# Swapping side chains in an antibody against a BrnT family toxin

The starting design is an antibody Fv that lies across the strands and adjoining loops of a BrnT family toxin from Alphaproteobacteria.

Target sequence: MDIEFDPAKDVANVAKHGLSLADAAEFDLSTAVVLVDDRFDYRETRYRAFGLVGGEARCLVFAVRGATIRAISYRRAHRKEIRRHGL

Starting design: VH: QVQLVQSGAEVRKPGASVTVSCKTSGYTFTDYYIVWVRQAPGQGLEWMGVINPDDGKTYFAQKFKGRVTLTRDTSTSTVFMELSSLRSDDTAIYYCARTQIPSGSIYQLTPFDFWGQGTLVTVSS VL: DIVMTQSPLSLPVTPGEAASISCRSSQSVQDSSGAYQLDWYLQKPGQSPQLLIYLNFLRHTGVPHRFSGSGSGTEFTLKISRVEAEDVGVYYCMQGLSPPTFGQGTKVEIK

Predicted structure:
Amino acid sequence: MDIEFDPAKDVANVAKHGLSLADAAEFDLSTAVVLVDDRFDYRETRYRAFGLVGGEARCLVFAVRGATIRAISYRRAHRKEIRRHGL
Amino acid sequence: QVQLVQSGAEVRKPGASVTVSCKTSGYTFTDYYIVWVRQAPGQGLEWMGVINPDDGKTYFAQKFKGRVTLTRDTSTSTVFMELSSLRSDDTAIYYCARTQIPSGSIYQLTPFDFWGQGTLVTVSS
Amino acid sequence: DIVMTQSPLSLPVTPGEAASISCRSSQSVQDSSGAYQLDWYLQKPGQSPQLLIYLNFLRHTGVPHRFSGSGSGTEFTLKISRVEAEDVGVYYCMQGLSPPTFGQGTKVEIK
């Protein structure tokens, strides 16, 4: 899966969440539940994916352009988010 | 497990109305839109309309405006589709399907990730 | 409304062969973000449609990797790298801009 990210956002993501956006390349979307991210009025459509990486629940926020996934945020998933979507 | 379970097959005469129900389970009912798609015998798929189960707002394909009503009952997690003034060419299998609620917009009504089993509606004289 | 045109409409295959289905849109199906709002569905005999591919190239949960979607502009392709007996049915592309519209379907069957 082709993943790109803004290096400045990667630095911020590591500082905030302790995970690199580059690590999102290990996230298999075909095993995840993917939702439109409607939490904010983004100027582009964003998606949230909830799934497991190495048995740990993760949440990836991404956008799509053409055939490229742009990773925006990558964090551990919260329990309430896991339960809300049937995980 | 996400499930959409539809009511059973119906037979009607032209001019009558029919209601098909779609009961959902395995997820939060108000977090996803429900769309309706039909398939005439031996034909392809035709999108009919959509309901937001949270507020009850609806949007319909132009072909069906005035004949289709979508409602929901949040206490039973069920959507209802009523088609009125039935004609013989309304004979079809009617499907409900779940789609994600986009950011306040009906413009992005994809994908349809879970589907009901379909309900055959036969309109004959 | 955006018209979706599939080819071929009938596709007999031998198990183990690759299969390719084309879908063309009458106008752009890109949203304002540049994503293609294009899905592929499979309807197996006697069953409801099931989602295979969304956003042109993303596989839905549980869909085998032998299914892949690609394309750009107004032309899109679903490929099955090695057709299995369970892959028979009718394949539909759909554009997800409002109002959603389906292609006319491609029937894949074992010859």
């Amino acid at each position: 899966m082709d993943i790109e990210f803004d290096p400045a956002k990667d630095v911020a993501n590591v500082a905030k969440h302790g995970l690199s956006l580059a690590d999102a390349a290990e996230f298999d979307l075909s095993t995840a539940v993917v939702l439109v991210d409607d939490r904010f009025d983004y100027r582009e459509t964003r998606y949230r994916a909830f799934g497991l990486v190495g048995g740990e629940a993760r949440c990836l926020v991404f956008a799509v352009r053409g055939a490229t996934i742009r990773a925006i945020s990558y964090r551990r998933a919260h329990r309430k988010e896991i339960r809300r979507h049937g995980l | 497990q996400v499930q959409l379970v539809q009511s059973g097959a119906e037979v009607r005469k032209p001019g009558a109305s029919v209601t098909v129900s779609c009961k959902t389970s395995g997820y939060t009912f108000t977090d996803y839109y429900i769309v309706w798609v039909r398939q005439a015998p031996g034909q392809g798929l035709e999108w009919m309309g959509v309901i937001n189960p949270d507020d009850g707002k609806t949007y319909f394909a132009q072909k069906f405006k005035g004949r289709v009503t979508l409602t929901r009952d949040t206490s039973t997690s069920t959507v209802f589709m009523e088609l009125s003034s039935l004609r013989s060419d309304d004979t079809a299998i009617y499907y409900c399907a779940r789609t994600q609620i986009p950011s306040g917009s009906i413009y992005q009504l994809t994908p349809f990730d879970f589907w009901g089993q379909g309900t055959l509606v036969t309109v004959s004289s | 409304d955006i018209v979706m045109t599939q080819s071929p409409l009938s596709l007999p295959v031998t198990p183990g062969e690759a299969a390719s289905i084309s879908c063309r849109s009458s106008q752009s199906v890109q949203d304002s973000s540049g994503a293609y709002q294009l899905d592929w569905y499979l309807q197996k005999p006697g069953q409801s449609p099931q989602l295979l591919i969304y956003l042109n190239f993303l596989r839905h949960t549980g869909v085998p990797h032998r299914f892949s979607g690609s394309g750009s502009g107004t032309e899109f392709t679903l490929k099955i790298s090695r057709v299995e007996a369970e892959d028979v049915g009718v394949y539909y592309c759909m554009q997800g801009l409002s109002p959603p519209t389906f292609g006319q379907g491609t029937k894949v069957e074992i010859k």

The prefixes H: and L: mark the heavy and light chains, and residues without a prefix belong to the target. Numbering is sequential along each chain and follows no antibody scheme. Every structure and outcome here is a computed prediction, untested by experiment.

From CDR-H3, H:Gln100 hydrogen-bonds to the backbone of Val34 and Val36. CDR-L1 meets Glu44, Thr45, Val64 and Gly66, while CDR-L2 rests on a largely hydrophobic patch that includes Leu29, Tyr47, Phe62, Val64 and Ile69. Each step makes one swap in the best design so far and is judged against that design.

## Step 1: H: serine 103 to aspartate

H:Ser103, in CDR-H3, only grazes Val36, Asp37, Asp38 and Phe40. Aspartate here is computed to be strongly unfavorable, and the starting design stays. The variant has no reliable placement on the target. A plausible cause is repulsion between the new carboxylate and the two target aspartates.

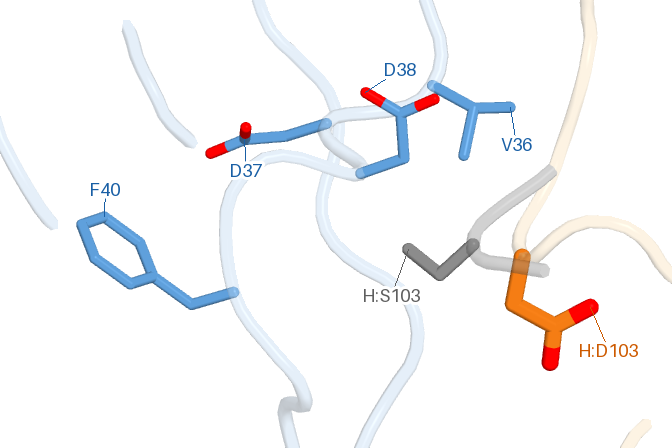
H: serine 103 to aspartate near Val36, Asp37, Asp38 and Phe40, with the old side chain gray, the new one orange and target residues blue. Here and below, any dashes link polar atoms that lie close in one sampled model; the text counts only contacts that most of the models share.

## Step 2: L: asparagine 56 to leucine

L:Asn56 sits in CDR-L2 without any consistent target contact. With leucine, the antibody is more likely to bind, by the model, and this becomes the best design so far. L:Leu56 packs against Ala67, although L:Tyr54 loses its contact with Val34. The gain probably comes from extending the loop's hydrophobic face over the alanine methyl group.

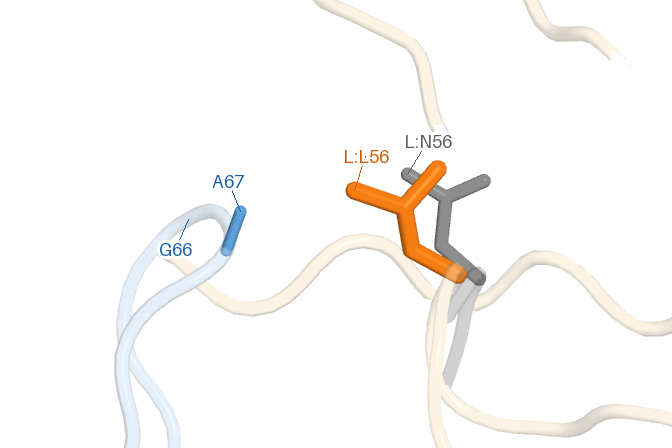
L: asparagine 56 to leucine, with Gly66 and Ala67.

## Step 3: L: glycine 34 to aspartate

In CDR-L1, L:Gly34 makes a backbone-to-backbone hydrogen bond with Gly66. The swap to aspartate is computed to be about neutral and is not kept. The same bond persists, as it can when only main-chain atoms are involved, and the carboxylate finds no partner.

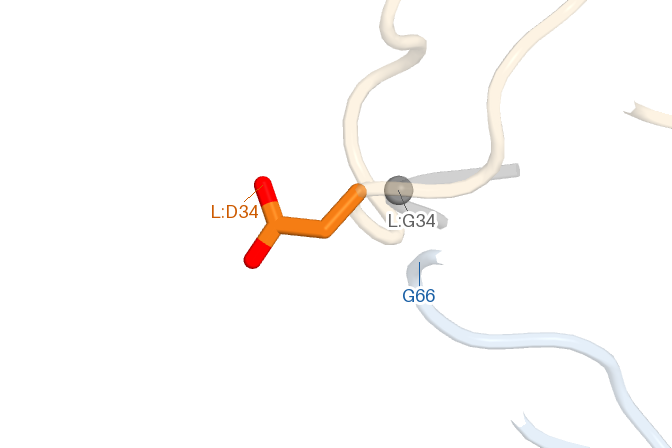
L: glycine 34 to aspartate, with Gly66.

## Step 4: L: phenylalanine 57 to tyrosine

L:Phe57, in CDR-L2, lies against Val64, Ala67, Thr68 and Ile69. Tyrosine makes binding far less likely, by the model, so phenylalanine stays. No convincing pose emerges. The only addition is a hydroxyl, which suggests that the ring's tip has no room or no partner for a polar group.

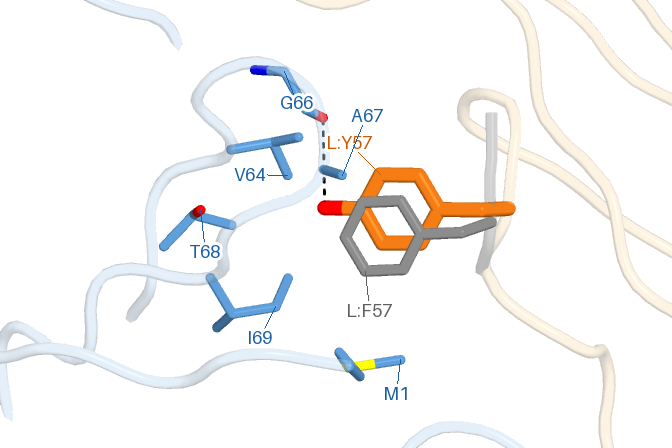
L: phenylalanine 57 to tyrosine, with Met1, Val64, Gly66, Ala67, Thr68 and Ile69.

## Step 5: L: phenylalanine 57 to arginine

The same ring, covering Val64 and Ala67 through Ile69, now gives way to arginine. This is computed to be highly unfavorable and is dropped. The binding position is again uncertain; a flexible, charged chain is presumably a poor substitute for a flat ring on this mostly nonpolar surface.

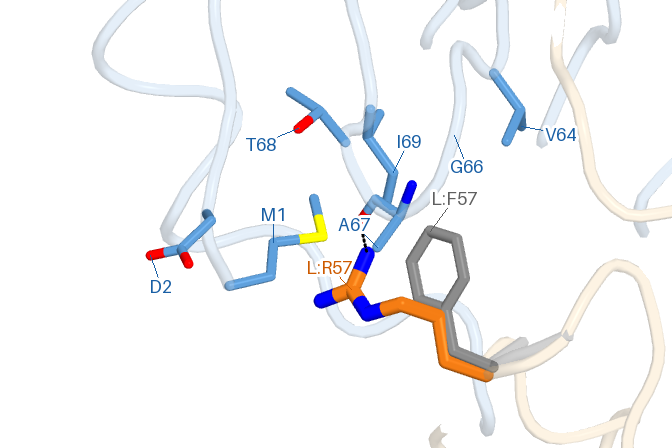
L: phenylalanine 57 to arginine, with Met1, Asp2, Val64, Gly66, Ala67, Thr68 and Ile69.

## Step 6: H: isoleucine 101 to tyrosine

H:Ile101 packs against Val36 from CDR-H3. With tyrosine the design is about as likely to bind, by the model, and isoleucine is retained. The ring reaches Leu35 and Tyr47 as well as Val36, so a wider footprint does not automatically help. The contacts do not explain why.

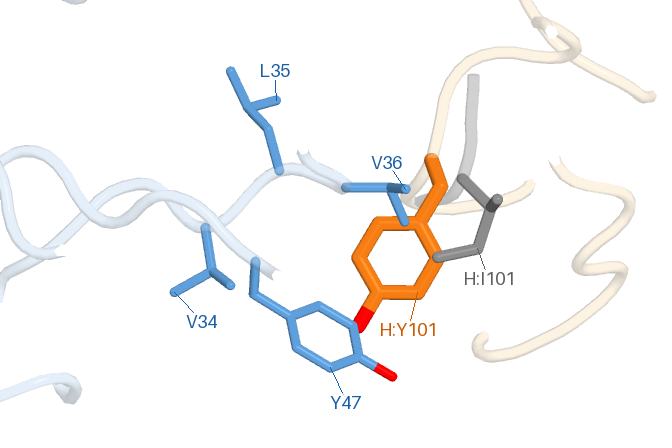
H: isoleucine 101 to tyrosine, with Val34, Leu35, Val36 and Tyr47.

## Step 7: L: glycine 34 to glutamine

Glutamine replaces the glycine whose backbone pairs with Gly66. The computed effect is negligible, and glycine remains. As with aspartate, the hydrogen bond survives and nothing is added, so the position appears to contribute through its main chain.

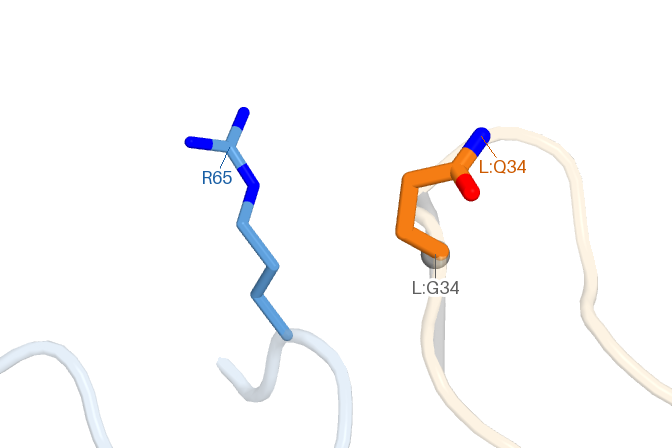
L: glycine 34 to glutamine, with Arg65.

## Step 8: L: histidine 60 to threonine

L:His60, in CDR-L2, just brushes Ser30. Threonine leaves the predicted chance of binding essentially unchanged and is not adopted. It touches Ser30 just as lightly, consistent with a peripheral position. Elsewhere, L:Ser33 gains packing against Glu44, while L:His65 loses a hydrogen bond to Asp28.

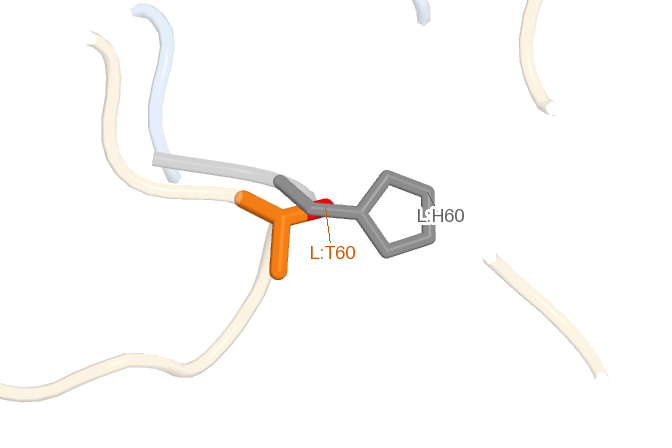
L: histidine 60 to threonine, with no target residue near enough to draw.

## Step 9: L: leucine 58 to tryptophan

L:Leu58 rests on Phe62 and Ile69 in the hydrophobic patch. The model makes the tryptophan variant much less likely to bind, and leucine is kept. The complex cannot be placed with confidence, probably because the indole is too large for the space leucine fills.

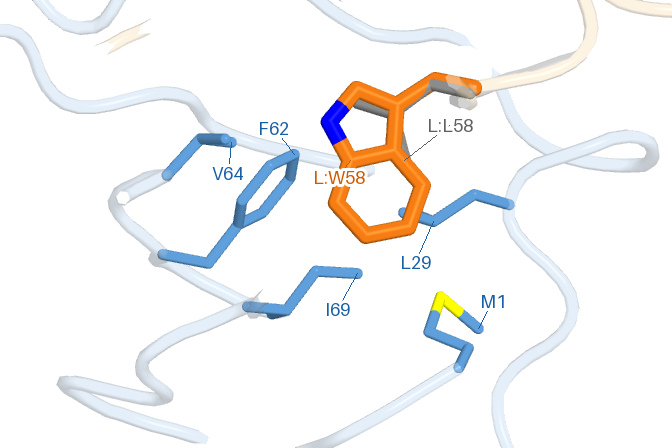
L: leucine 58 to tryptophan in superimposed designs, with Met1, Leu29, Phe62, Val64 and Ile69.

## Step 10: L: leucine 55 to tryptophan

Earlier in that loop, L:Leu55 packs between Tyr47 and Val64. Tryptophan is computed to be very unfavorable, leaving the best design so far unchanged. There is no dependable pose to inspect, but a bulky, rigid ring could well hold the loop off the target strands.

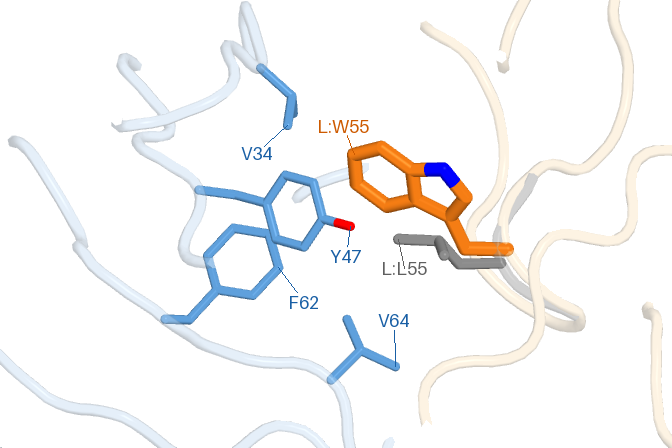
L: leucine 55 to tryptophan, with Val34, Tyr47, Phe62 and Val64.

## Step 11: L: threonine 61 to arginine

L:Thr61, at the end of CDR-L2, hydrogen-bonds to the backbone of Ala32. Arginine is computed to be favorable and joins L:Leu56 in the best design so far. Its hydrogen bond goes to the backbone of Thr31, and it packs along Thr31, Ala32 and Val33. The long side chain seems to suit this stretch between helix and strand because it offers both a packing surface and a polar tip.

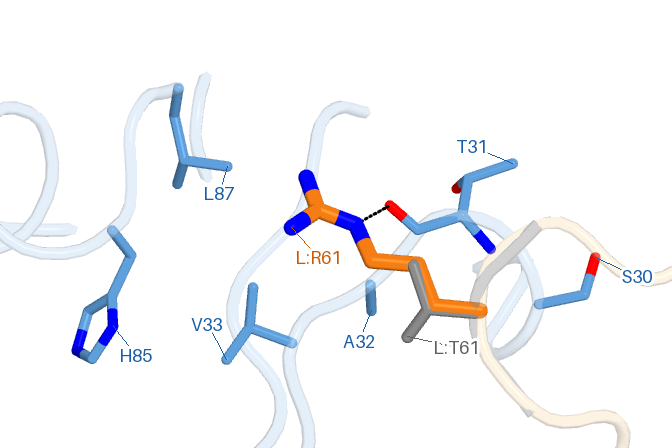
L: threonine 61 to arginine, with Ser30, Thr31, Ala32, Val33, His85 and Leu87.

## Step 12: L: phenylalanine 57 to threonine

L:Phe57 still spans Val64, Ala67, Thr68 and Ile69. With threonine in its place, binding is less likely, by the model, and the swap is discarded. The short side chain only skims Ala67. H:Gln100 gains packing and a backbone hydrogen bond at Val36, and L:Leu58 picks up Leu29, but these apparently cannot replace the ring's nonpolar coverage.

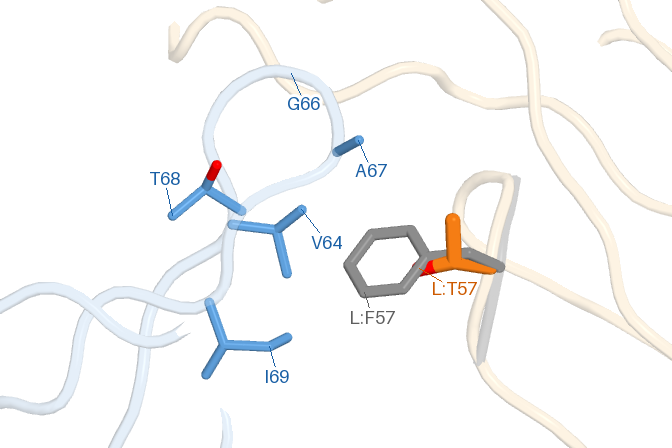
L: phenylalanine 57 to threonine, with Val64, Gly66, Ala67, Thr68 and Ile69.

## Step 13: L: tyrosine 36 to asparagine

L:Tyr36, in CDR-L1, leans on Gly66. The computed outcome with asparagine is much the same, so tyrosine stays. Asparagine hardly reaches Gly66, implying that this ring's packing contributes little.

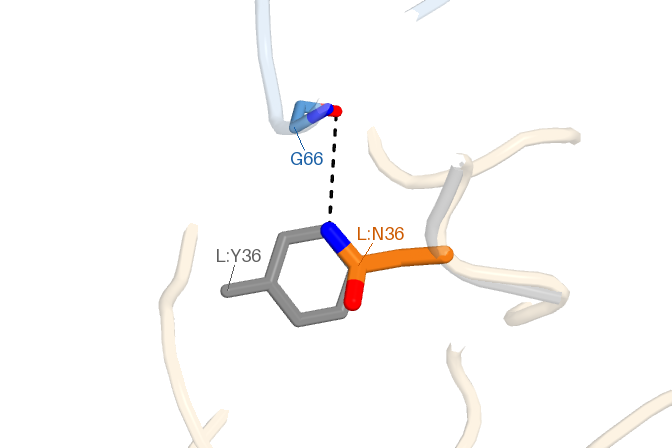
L: tyrosine 36 to asparagine, with Gly66.

## Step 14: L: leucine 55 to phenylalanine

In the best design so far, L:Leu55 packs against Tyr47. Phenylalanine is computed to be unfavorable and is not carried forward. It contacts both Tyr47 and Val64, and L:Leu58 gains Leu29, but H:Pro102 loses its packing on Val36. Together with the tryptophan result, this suggests that extra bulk here disturbs how the antibody sits.

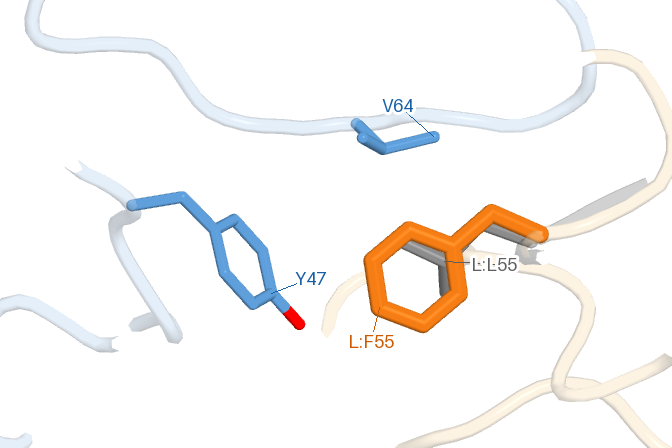
L: leucine 55 to phenylalanine, with Tyr47 and Val64.

## Step 15: L: alanine 35 to phenylalanine

The methyl group of L:Ala35, in CDR-L1, touches Val64. Phenylalanine leaves the design far less likely to bind, by the model, so alanine is retained. No well-defined pose is found. The loop probably runs too close to the target here to admit a ring.

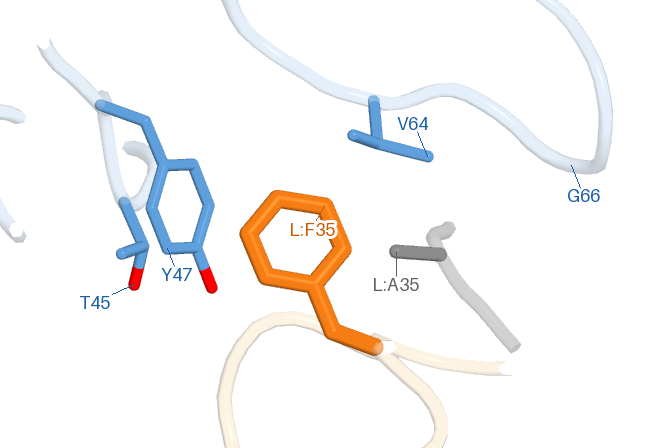
L: alanine 35 to phenylalanine, with Thr45, Tyr47, Val64 and Gly66.

## Step 16: L: leucine 55 to aspartate

Aspartate now replaces the leucine resting on Tyr47. The swap is computed to be strongly unfavorable and is set aside. L:Asp55 hydrogen-bonds to Tyr47, and L:Tyr54 gains packing on that ring. However, L:Ser33 loses its bond to the Thr45 backbone, and L:Arg61 loses both its bond and its packing at Thr31. One new hydrogen bond probably cannot pay for putting a charge where the site prefers leucine's size and nonpolar character.

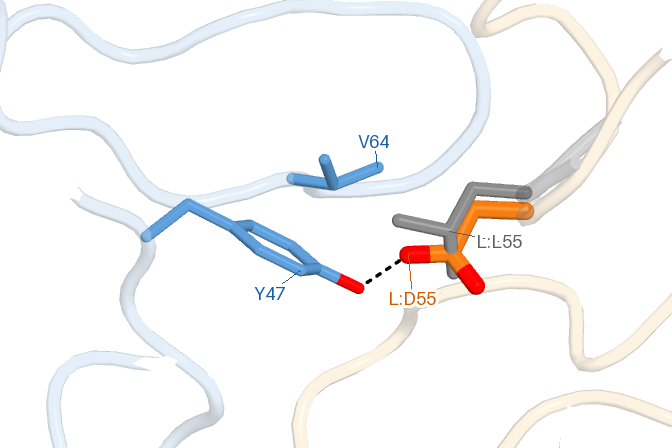
L: leucine 55 to aspartate, with Tyr47 and Val64.

## Step 17: H: proline 102 to histidine

H:Pro102, in CDR-H3, packs against Val36. Histidine makes binding more likely, by the model, and is kept. H:His102 holds the Val36 contact, while H:Gln100 gains packing on Leu35 and Val36 and a hydrogen bond to the Val36 backbone. Removing proline's constraint may let the loop settle against the strand, making the benefit indirect.

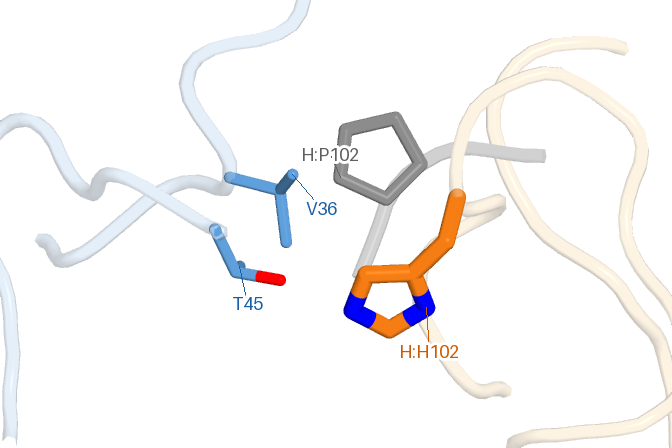
H: proline 102 to histidine in superimposed designs, with Val36 and Thr45.

## The resulting design

The best design overall carries three swaps: L: asparagine 56 to leucine, L: threonine 61 to arginine and H: proline 102 to histidine. By the model, it is far more likely to bind than the starting design, although confidence in its interface is only moderate.

Final sequence: VH: QVQLVQSGAEVRKPGASVTVSCKTSGYTFTDYYIVWVRQAPGQGLEWMGVINPDDGKTYFAQKFKGRVTLTRDTSTSTVFMELSSLRSDDTAIYYCARTQIHSGSIYQLTPFDFWGQGTLVTVSS VL: DIVMTQSPLSLPVTPGEAASISCRSSQSVQDSSGAYQLDWYLQKPGQSPQLLIYLLFLRHRGVPHRFSGSGSGTEFTLKISRVEAEDVGVYYCMQGLSPPTFGQGTKVEIK

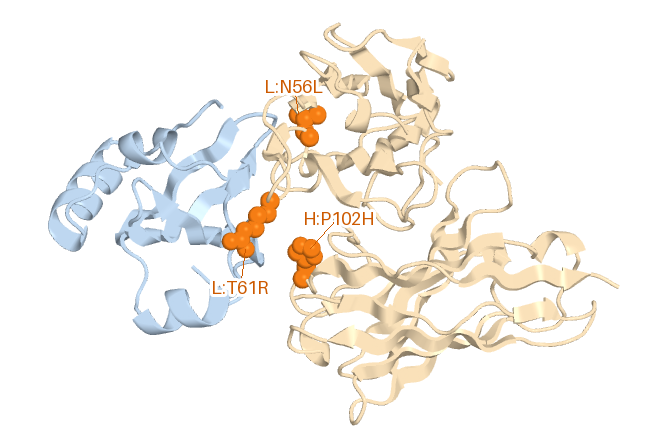
The whole final complex, with the target pale blue, the binder pale orange and side chains that differ from the start as orange spheres.

## What the target wants from a binder

Above all, the predictions favor a closely fitted, nonpolar CDR-L2: leucine at L:55 against Tyr47, leucine at L:56 on Ala67, phenylalanine at L:57 across Val64 and Ala67 through Ile69, and leucine at L:58 on Leu29, Phe62 and Ile69. Next to them, the small L:Ala35 suits the approach to Val64.

Around that core, they favor side chains that combine packing with hydrogen bonds to the target's backbone, as L:Arg61 does along Thr31 to Val33 and H:Gln100 does along Val34 to Val36, with histidine preferred over proline at H:102. L:Gly34 and L:Gly62 add main-chain bonds to Gly66 and Ser30, and L:His65 bonds to Asp28 and Ser30. Positions L:34, L:36, L:60 and H:101 tolerate the swaps tried, without computed gain.

The predictions argue against aromatic bulk at L:35, L:55 and L:58, charge at L:55 or L:57, a smaller side chain or even an added hydroxyl at L:57, and an acidic residue at H:103 beside Asp37 and Asp38.